# Designing a nanobody against a bacterial DUF2442 domain-containing protein

The target is a DUF2442 domain-containing protein from bacteria: MVEVNKAKYLGDYVINLSFNNGRSGNVNLEESLFNDKRAAFAVLRDKSEFSKFKVEHSTLVWGDEFELAAEYLFFLAFKDDPELQDQFKAWGYVA

The starting nanobody, numbered sequentially along its chain, is: QVQLQESGGGLVQAGGSLKLSCTASGLTVSTSNMGWFRQIARKKREFVASIRGISGYTNYLDSVKGRFIISRDDAKNTLYLQMNSLKPEDTAVYYCAASEPGPFSRRLEDFEYWGQGTQVTVSS

Structure prediction before any mutation:
């Protein structure tokens, strides 16, 4: 089970994440925030609100209502890794 | 296409238990963001419980914490809500809801897929 251990804000919509499997990487959430039509994403397009994330329950959380799946964050960080494509397919993030 | 079908509702006396099921097709329950909402007559649907993607992190409405348990079964592609210590105020139509793998929100408007609901009636 993928878990976020640490998160460091790098500015803009970029966060450095460390995961429980020993991997770390940068996630840029700009595309996710601006292309998703769901209302929860609109508030996070404001960088001052975006920067208020916390690591809770092994993932990134904003307030009480919005959080990102740790598997989604892991997918965004490592989406081009050929060794992980079968896992990403099983998770439903790739065809 | 995604379909969600609830079952397990019914009439139960206060203090009793029911277990709701939501069987899915067109999405994978164990990797999707899944939740239960309920609608008390003439009110907006309210959040009851959710389970997030593969991590399985759960959230609950404060008034049901300790009484309700959300869970899932990968082999049956089914989401459950175990409801214990039921009270008359839990009377509602219960809806299963889902969103695609990825970002998660507990807000009603952010769930993409819905079942048709199952009635739970708790008598005093």
């Amino acid at each position: 089970m993928v878990e976020v251990n640490k998160a460091k804000y790098l500015g803009d919509y970029v966060i450095n994440l460390s995961f429980n499997n020993g991997r770390s990487g940068n996630v840029n959430l700009e595309e996710s925030l601006f292309n998703d039509k769901r209302a929860a994403f609109a508030v996070l397009r404001d960088k001052s609100e975006f920067s208020k994330f916390k690591v809770e329950h092994s993932t990134l959380v904003w307030g009480d209502e919005f959080e990102l799946a740790a598997e989604y964050l892991f997918f965004l960080a490592f989406k081009d890794d050929p060794e992980l494509q079968d896992q990403f397919k099983a998770w439903g993030y790739v065809a | 296409q995604v379909q969600l079908q609830e079952s397990g509702g019914g009439l139960v006396q206060a203090g009793g238990s029911l277990k709701l099921s939501c069987t899915a097709s067109g999405l994978t329950v164990s990797t999707s963001n899944m939740g239960w909402f309920r609608q008390i007559a003439r009110k907006k649907r309210e959040f009851v419980a959710s389970i997030r993607g593969i991590s399985g992190y759960t959230n609950y409405l404060d008034s049901v914490k300790g009484r309700f348990i959300i869970s899932r079964d990968d082999a049956k592609n089914t989401l459950y809500l175990q409801m214990n210590s039921l009270k008359p105020e839990d009377t509602a139509v219960y809806y299963c809801a889902a969103s695609e793998p990825g970002p998660f929100s507990r807000r009603l408007e952010d769930f993409e897929y819905w079942g048709q609901g199952t009635q739970v009636t708790v008598s005093s």

All structures and effects on binding are computed predictions, not measurements.

## Tyrosine 57 to phenylalanine, arginine 107 to isoleucine

With Phe57 in CDR2 and Ile107 in CDR3, predicted affinity is essentially unchanged. The mutant sheds a hydroxyl and a positive charge, but neither it nor the starting nanobody is placed reliably on the target. The starting sequence remains the baseline.

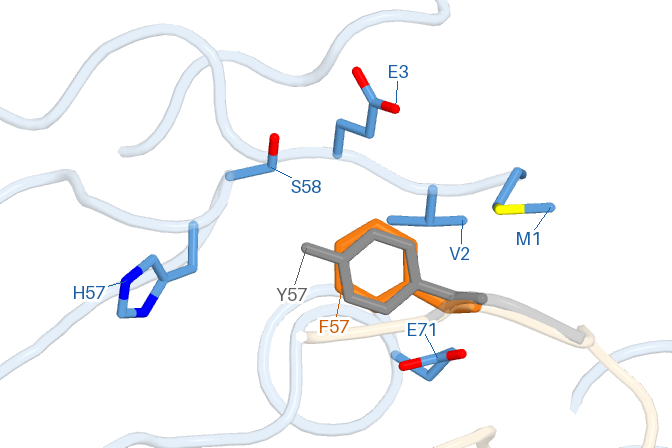
Tyrosine 57 to phenylalanine near target Glu3, His57 and Ser58, with the old binder overlaid on the new pose (old side chain gray, new orange, target blue). Here and below, any dashes link polar atoms that lie close in one sampled model; some don't hold up in repeat predictions, and the text doesn't count them.

## Serine 55 to aspartate, phenylalanine 104 to tryptophan

An acidic Asp55 in CDR2 combined with a larger Trp104 in CDR3 ranks worse. The binding geometry is too uncertain to suggest which substitution is responsible.

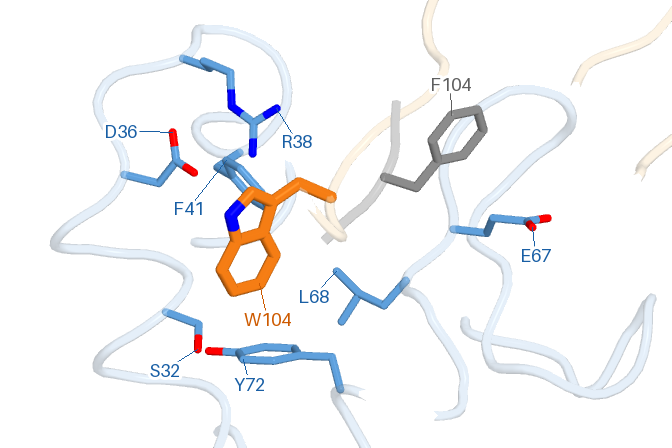
Phenylalanine 104 to tryptophan, with target Arg38, Phe41 and Glu67.

## Serine 99 to tyrosine, phenylalanine 104 to glycine

Pairing Tyr99 with Gly104 is predicted to diminish binding. CDR3 gains a ring at one position and trades a ring for flexibility at another, with no dependable contacts to interpret.

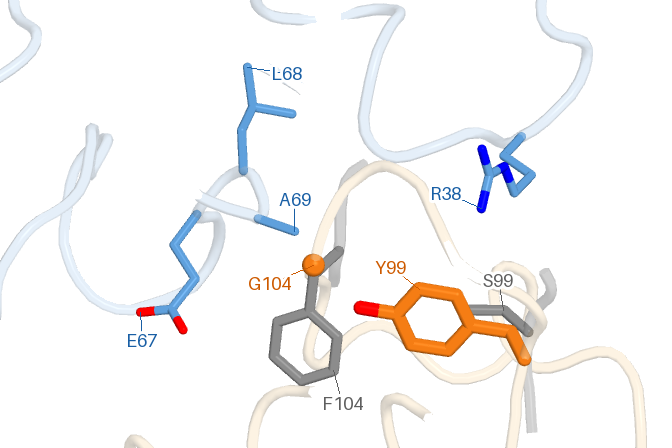
Serine 99 to tyrosine and phenylalanine 104 to glycine, with target Arg38 and Glu67.

## Serine 99 to threonine, proline 103 to glutamate

The Thr99 and Glu103 mutant is inferior by the score. It adds branching and a negative charge to CDR3 and removes proline's backbone constraint, while its placement stays unresolved.

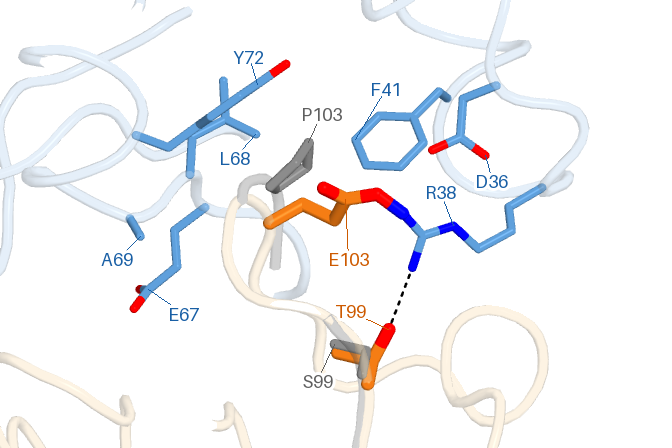
Serine 99 to threonine and proline 103 to glutamate, with target Arg38 and Phe41.

## Glycine 102 to leucine, arginine 106 to tyrosine

Predicted affinity is lower with Leu102 and Tyr106. Both make CDR3 more hydrophobic, but no trustworthy complex emerges to explain the loss.

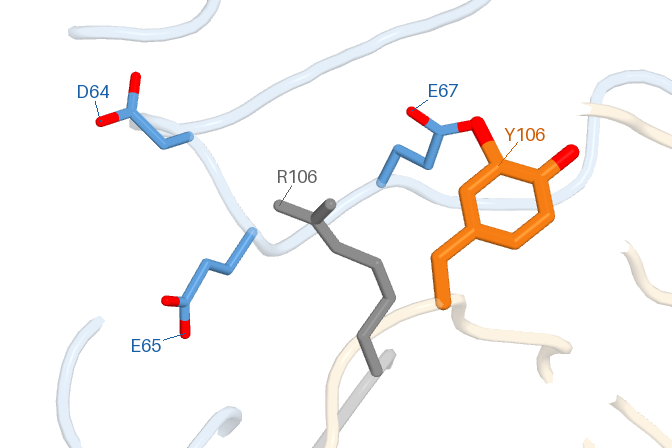
Arginine 106 to tyrosine, with target Asp64, Glu65 and Glu67.

## Phenylalanine 104 to leucine, aspartate 110 to proline

Placing Leu104 and Pro110 in CDR3 ranks worse, so the starting sequence is still the baseline. The loop loses an aromatic ring and a carboxylate, though how it meets the target is unclear.

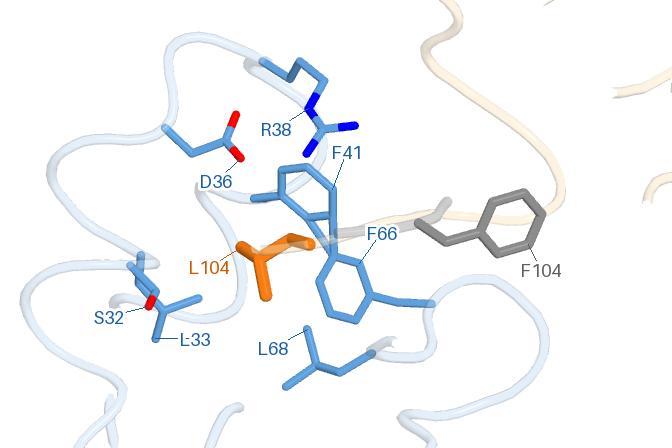
Phenylalanine 104 to leucine near target Arg38, Phe41 and Phe66, with the old binder overlaid on the new pose.

## Serine 55 to tyrosine, proline 103 to isoleucine

Together, Tyr55 and Ile103 are predicted to boost binding, and this mutant becomes the baseline. A defined interface now appears. In CDR2, Tyr55 rests against target Met1 and Val2 and hydrogen bonds to the Val2 backbone. In CDR3, Ile103 meets target Arg38, Phe41 and Leu68.

An aliphatic side chain plausibly suits that patch, where even arginine offers a nonpolar stem, but either substitution could account for the gain.

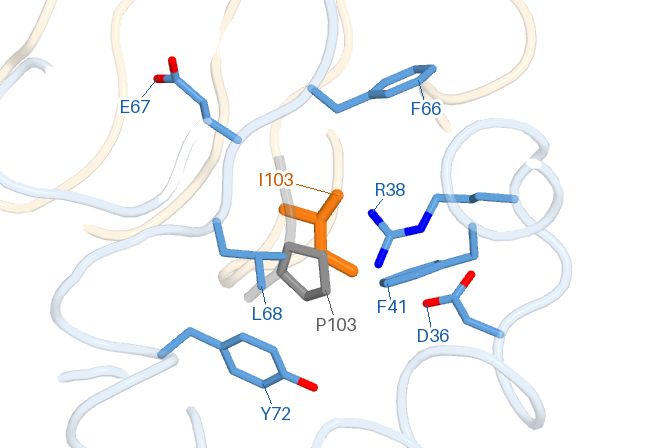
Proline 103 to isoleucine, with target Arg38, Phe41 and Leu68.

## Tyrosine 55 to asparagine, isoleucine 103 to leucine

The mutant with Asn55 and Leu103 is superior by the score and is carried forward. Asn55 gives up packing against target Val2 but keeps the hydrogen bond to its backbone and the contact with Met1, suggesting that the ring is dispensable.

Leu103, branched farther from the backbone than isoleucine, retains target Arg38 and Phe41 and exchanges Leu68 for Ala40. The backbone of binder Glu100 also gains a hydrogen bond to target Arg38.

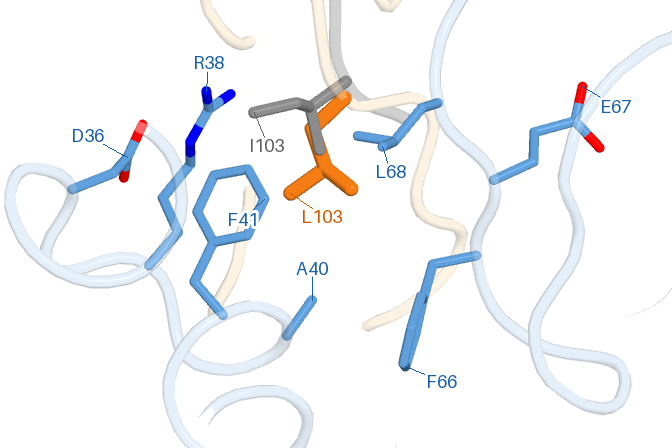
Isoleucine 103 to leucine, with target Arg38, Ala40 and Phe41.

## Arginine 52 to valine, asparagine 55 to glycine

With Val52 and Gly55 in CDR2, predicted affinity is far lower. In the baseline, Arg52 forms a salt bridge with target Glu67, and Asn55 bonds to the backbone of target Val2. Neither replacement has a polar side chain, which may be why the nanobody no longer settles into a clear position.

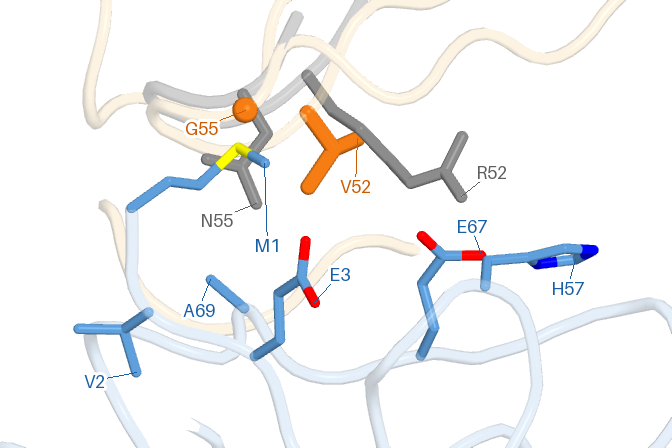
Arginine 52 to valine and asparagine 55 to glycine, with target Val2 and Glu67.

## Asparagine 55 to phenylalanine, tyrosine 57 to serine

The CDR2 pair Phe55 and Ser57 ranks far worse, and the complex becomes uncertain. Phenylalanine lacks the polar group that both asparagine and tyrosine can offer the backbone of target Val2. Binder Tyr57 only grazes target Glu3, His57 and Ser58, although shrinking it may also contribute.

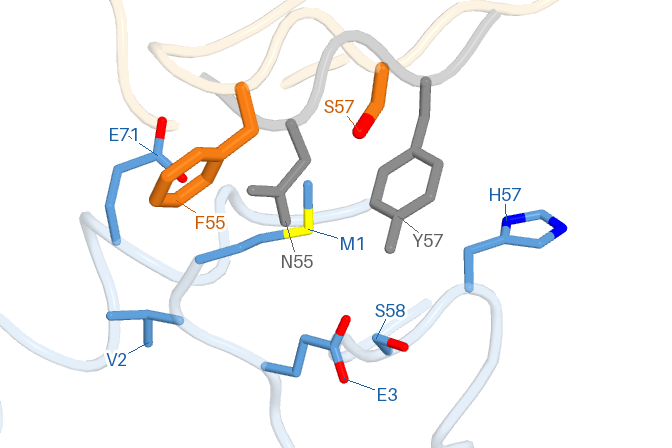
Asparagine 55 to phenylalanine and tyrosine 57 to serine, with target Val2 and His57.

## Glycine 53 to leucine, arginine 107 to lysine

Leu53 in CDR2 with Lys107 in CDR3 is predicted to diminish binding greatly, leaving no reliable arrangement. Baseline Arg107 lies against target Glu65 and Phe66 and forms a salt bridge with Glu65. Lysine keeps the charge but lacks the flat guanidinium group. Binder Gly53 just brushes target Glu71, and leucine there might crowd the loop.

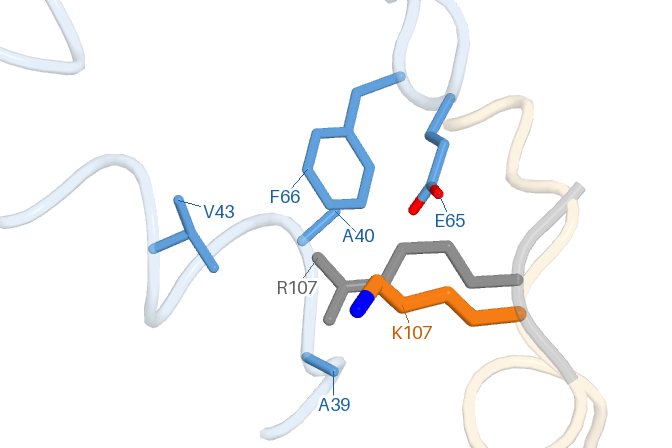
Arginine 107 to lysine, with target Glu65 and Phe66.

## Leucine 103 to proline, phenylalanine 104 to leucine

The Pro103 and Leu104 mutant is far inferior by the score, with its orientation in doubt. In the baseline, Leu103 covers target Arg38, Ala40 and Phe41, while Phe104 touches target Glu67 and Ala69 and pairs backbone to backbone with Glu67. Restoring proline and removing the ring could disturb both the shape and the packing of this CDR3 segment.

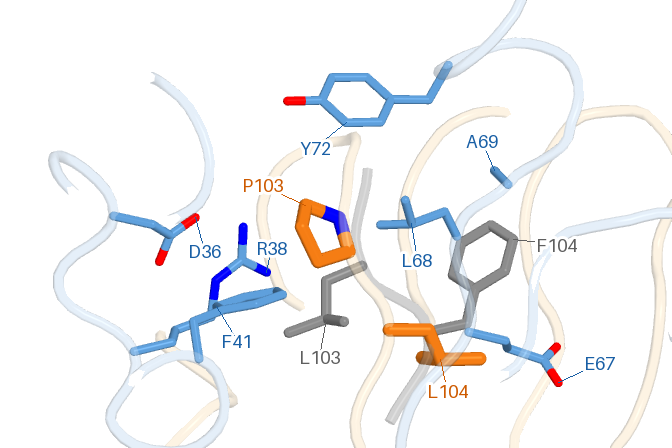
Leucine 103 to proline and phenylalanine 104 to leucine, with target Phe41 and Glu67.

## Glycine 102 to tyrosine, leucine 103 to isoleucine

Predicted affinity is much lower with Tyr102 and Ile103, and the interface loses definition. Baseline Gly102 shares a backbone hydrogen bond with target Ala69, a close approach that a bulky ring might obstruct. Since Ile103 supports a defined complex in an earlier mutant, tyrosine is the likelier cause, though it is not tested alone.

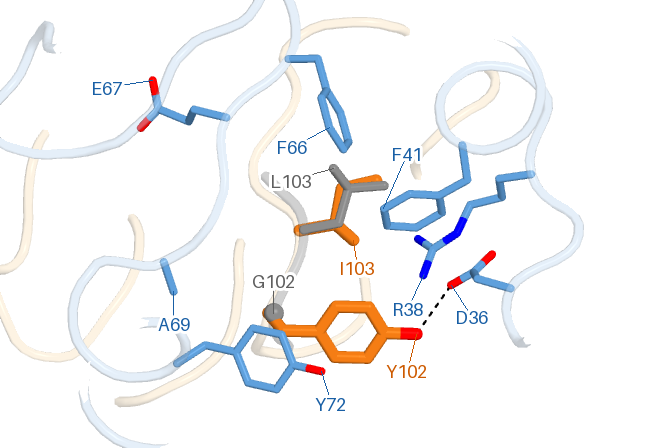
Glycine 102 to tyrosine and leucine 103 to isoleucine, with target Phe41, Ala69 and Tyr72.

## Glycine 102 to asparagine, phenylalanine 104 to tryptophan

The mutant carrying Asn102 and Trp104 ranks far better and becomes the baseline. Asn102 preserves the backbone bond with target Ala69, adds a hydrogen bond to Arg38 and nestles against Tyr72 and Tyr93. Trp104 preserves the backbone bond with target Glu67, and its packing leaves Ala69 to span Asp64, Glu65, Phe66 and Glu67. Both side chains seem to extend the interface without disrupting backbone pairing.

Elsewhere, binder Asn55 leaves target Met1 and bonds to Glu67, binder Arg106 gains packing against target Glu65, and binder Asp110 meets target Arg38. Binder Ile54 loses its backbone bond to target Glu71 and its contact with Trp91. Trp104 also appears in an earlier, lower-ranking mutant with Asp55, so its value may depend on the surrounding sequence.

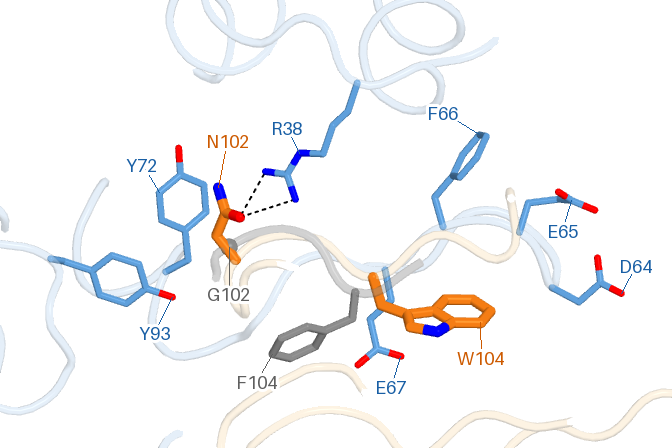
Glycine 102 to asparagine and phenylalanine 104 to tryptophan, with target Arg38, Glu67, Tyr72 and Tyr93.

## Asparagine 55 to tyrosine, arginine 107 to leucine

Introducing Tyr55 and Leu107 is predicted to diminish binding sharply. Tyr55 touches target Met1, Val2 and Glu71 but forfeits the hydrogen bond to Glu67. Leu107 keeps target Phe66 and adds Ala39, while removing a positive charge near an acidic stretch.

Binder Arg106 gains a bond to the backbone of target Asp64, and binder Asn102 loses target Tyr93. The added contacts apparently do not repay these losses.

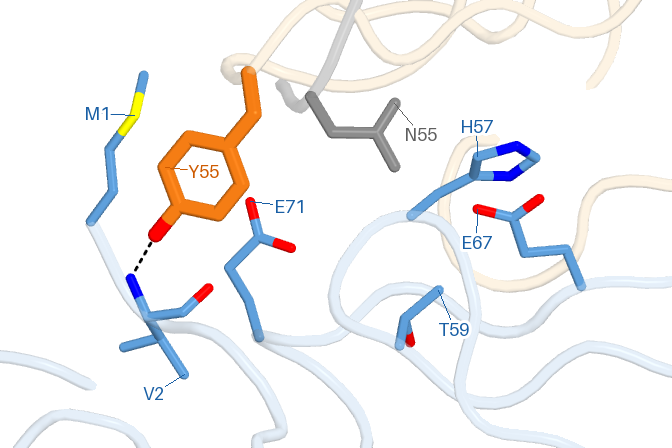
Asparagine 55 to tyrosine, with target Met1, Val2, Glu67 and Glu71.

## Threonine 31 to isoleucine, isoleucine 54 to valine

Ile31 in CDR1 with Val54 in CDR2 is far inferior by the score. Ile31 reaches target Trp91, whereas threonine has no consistent partner, and Val54 retains the contact with target Glu71.

The cost may lie elsewhere. Binder Pro101 gains packing and a backbone bond with target Tyr93, but binder Asn102 loses that tyrosine, Asn55 loses its bond to target Glu67, and Trp104 leaves target Asp64.

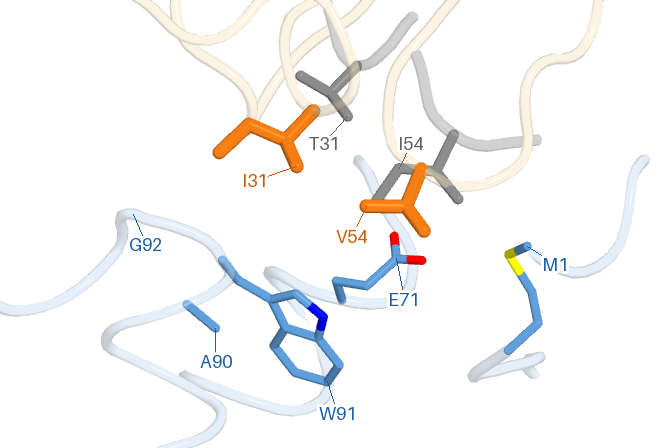
Threonine 31 to isoleucine and isoleucine 54 to valine, with target Glu71 and Trp91.

## Leucine 103 to isoleucine, leucine 108 to alanine

With Ile103 and Ala108 in CDR3, predicted affinity is lower. Ile103 keeps target Phe41 and Leu68 and bonds to Arg38 through its own backbone, but lacks leucine's packing against Arg38 and Ala40. The bond from binder Asn55 to target Glu67 also disappears. Neither residue at position 108 engages the target steadily, so any effect there is probably indirect.

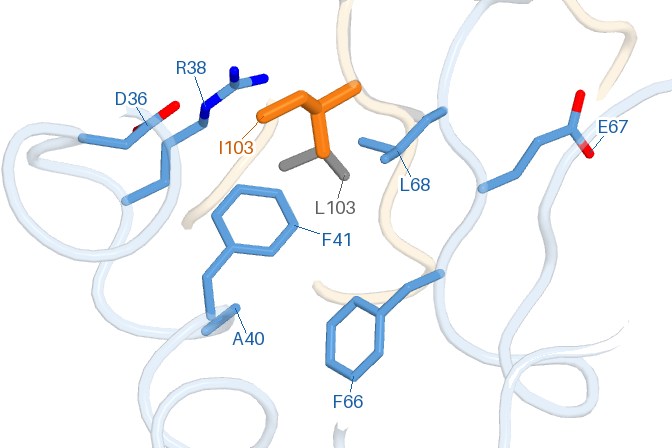
Leucine 103 to isoleucine, with target Arg38, Ala40, Phe41 and Leu68.

## Isoleucine 54 to valine, glutamate 100 to tyrosine

The Val54 and Tyr100 mutant ranks worse, leaving the baseline in place. Val54 keeps target Glu71 and adds Trp91. In CDR3, Tyr100 trades glutamate's faint contact with target Arg38 for packing against Tyr93. Binder Pro101 gains a backbone bond to that tyrosine, and binder Glu112 reaches target Arg38.

However, binder Asn55, Asn102 and Leu103 lose target Glu67, Tyr93 and Leu68, respectively, which suggests that the new contacts displace more useful ones.

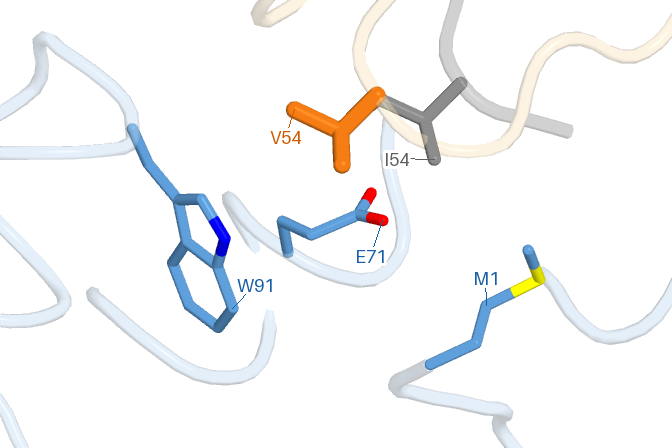
Isoleucine 54 to valine, with target Met1, Glu71 and Trp91.

## The resulting nanobody

The best design carries serine 55 to asparagine, glycine 102 to asparagine, proline 103 to leucine and phenylalanine 104 to tryptophan. It ranks far better than the start, and its interface is predicted with moderate confidence.

Its sequence is: QVQLQESGGGLVQAGGSLKLSCTASGLTVSTSNMGWFRQIARKKREFVASIRGINGYTNYLDSVKGRFIISRDDAKNTLYLQMNSLKPEDTAVYYCAASEPNLWSRRLEDFEYWGQGTQVTVSS

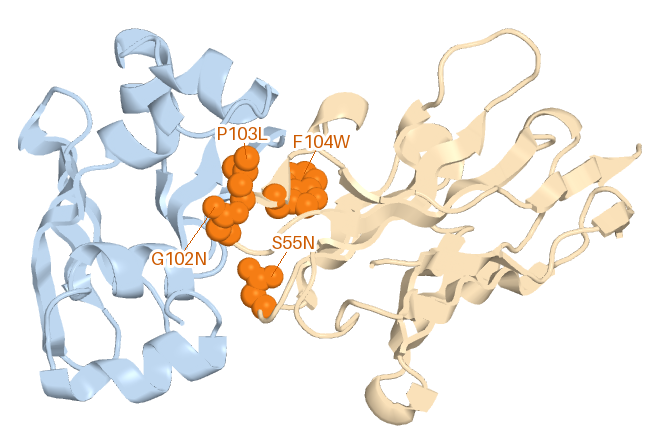
The whole final complex, with the target pale blue, the binder pale orange and the substituted side chains as orange spheres.

## What this target wants from a binder

The predictions favor a CDR3 whose backbone pairs with the target's, joining binder positions 102, 104 and 106 to target Ala69, Glu67 and Glu65. On that frame they favor a compact amide at 102, leucine at 103 for the patch around target Phe41, and a broad aromatic at 104. Binder Arg107 adds packing against target Phe66, and binder Asp110 bonds to the backbone of target Ala39 and Ala40. In CDR2, a positive Arg52 and a small, polar Asn55 converge on target Glu67, while Ile54 meets target Glu71.

Because the substitutions come in pairs, individual preferences remain inferences. The predictions argue against bulky side chains at 102, proline at 103, small or aliphatic residues at 104, and removing the polar groups at 52 and 55. They also disfavor extra peripheral packing when it costs the Asn55 hydrogen bond or the central CDR3 contacts.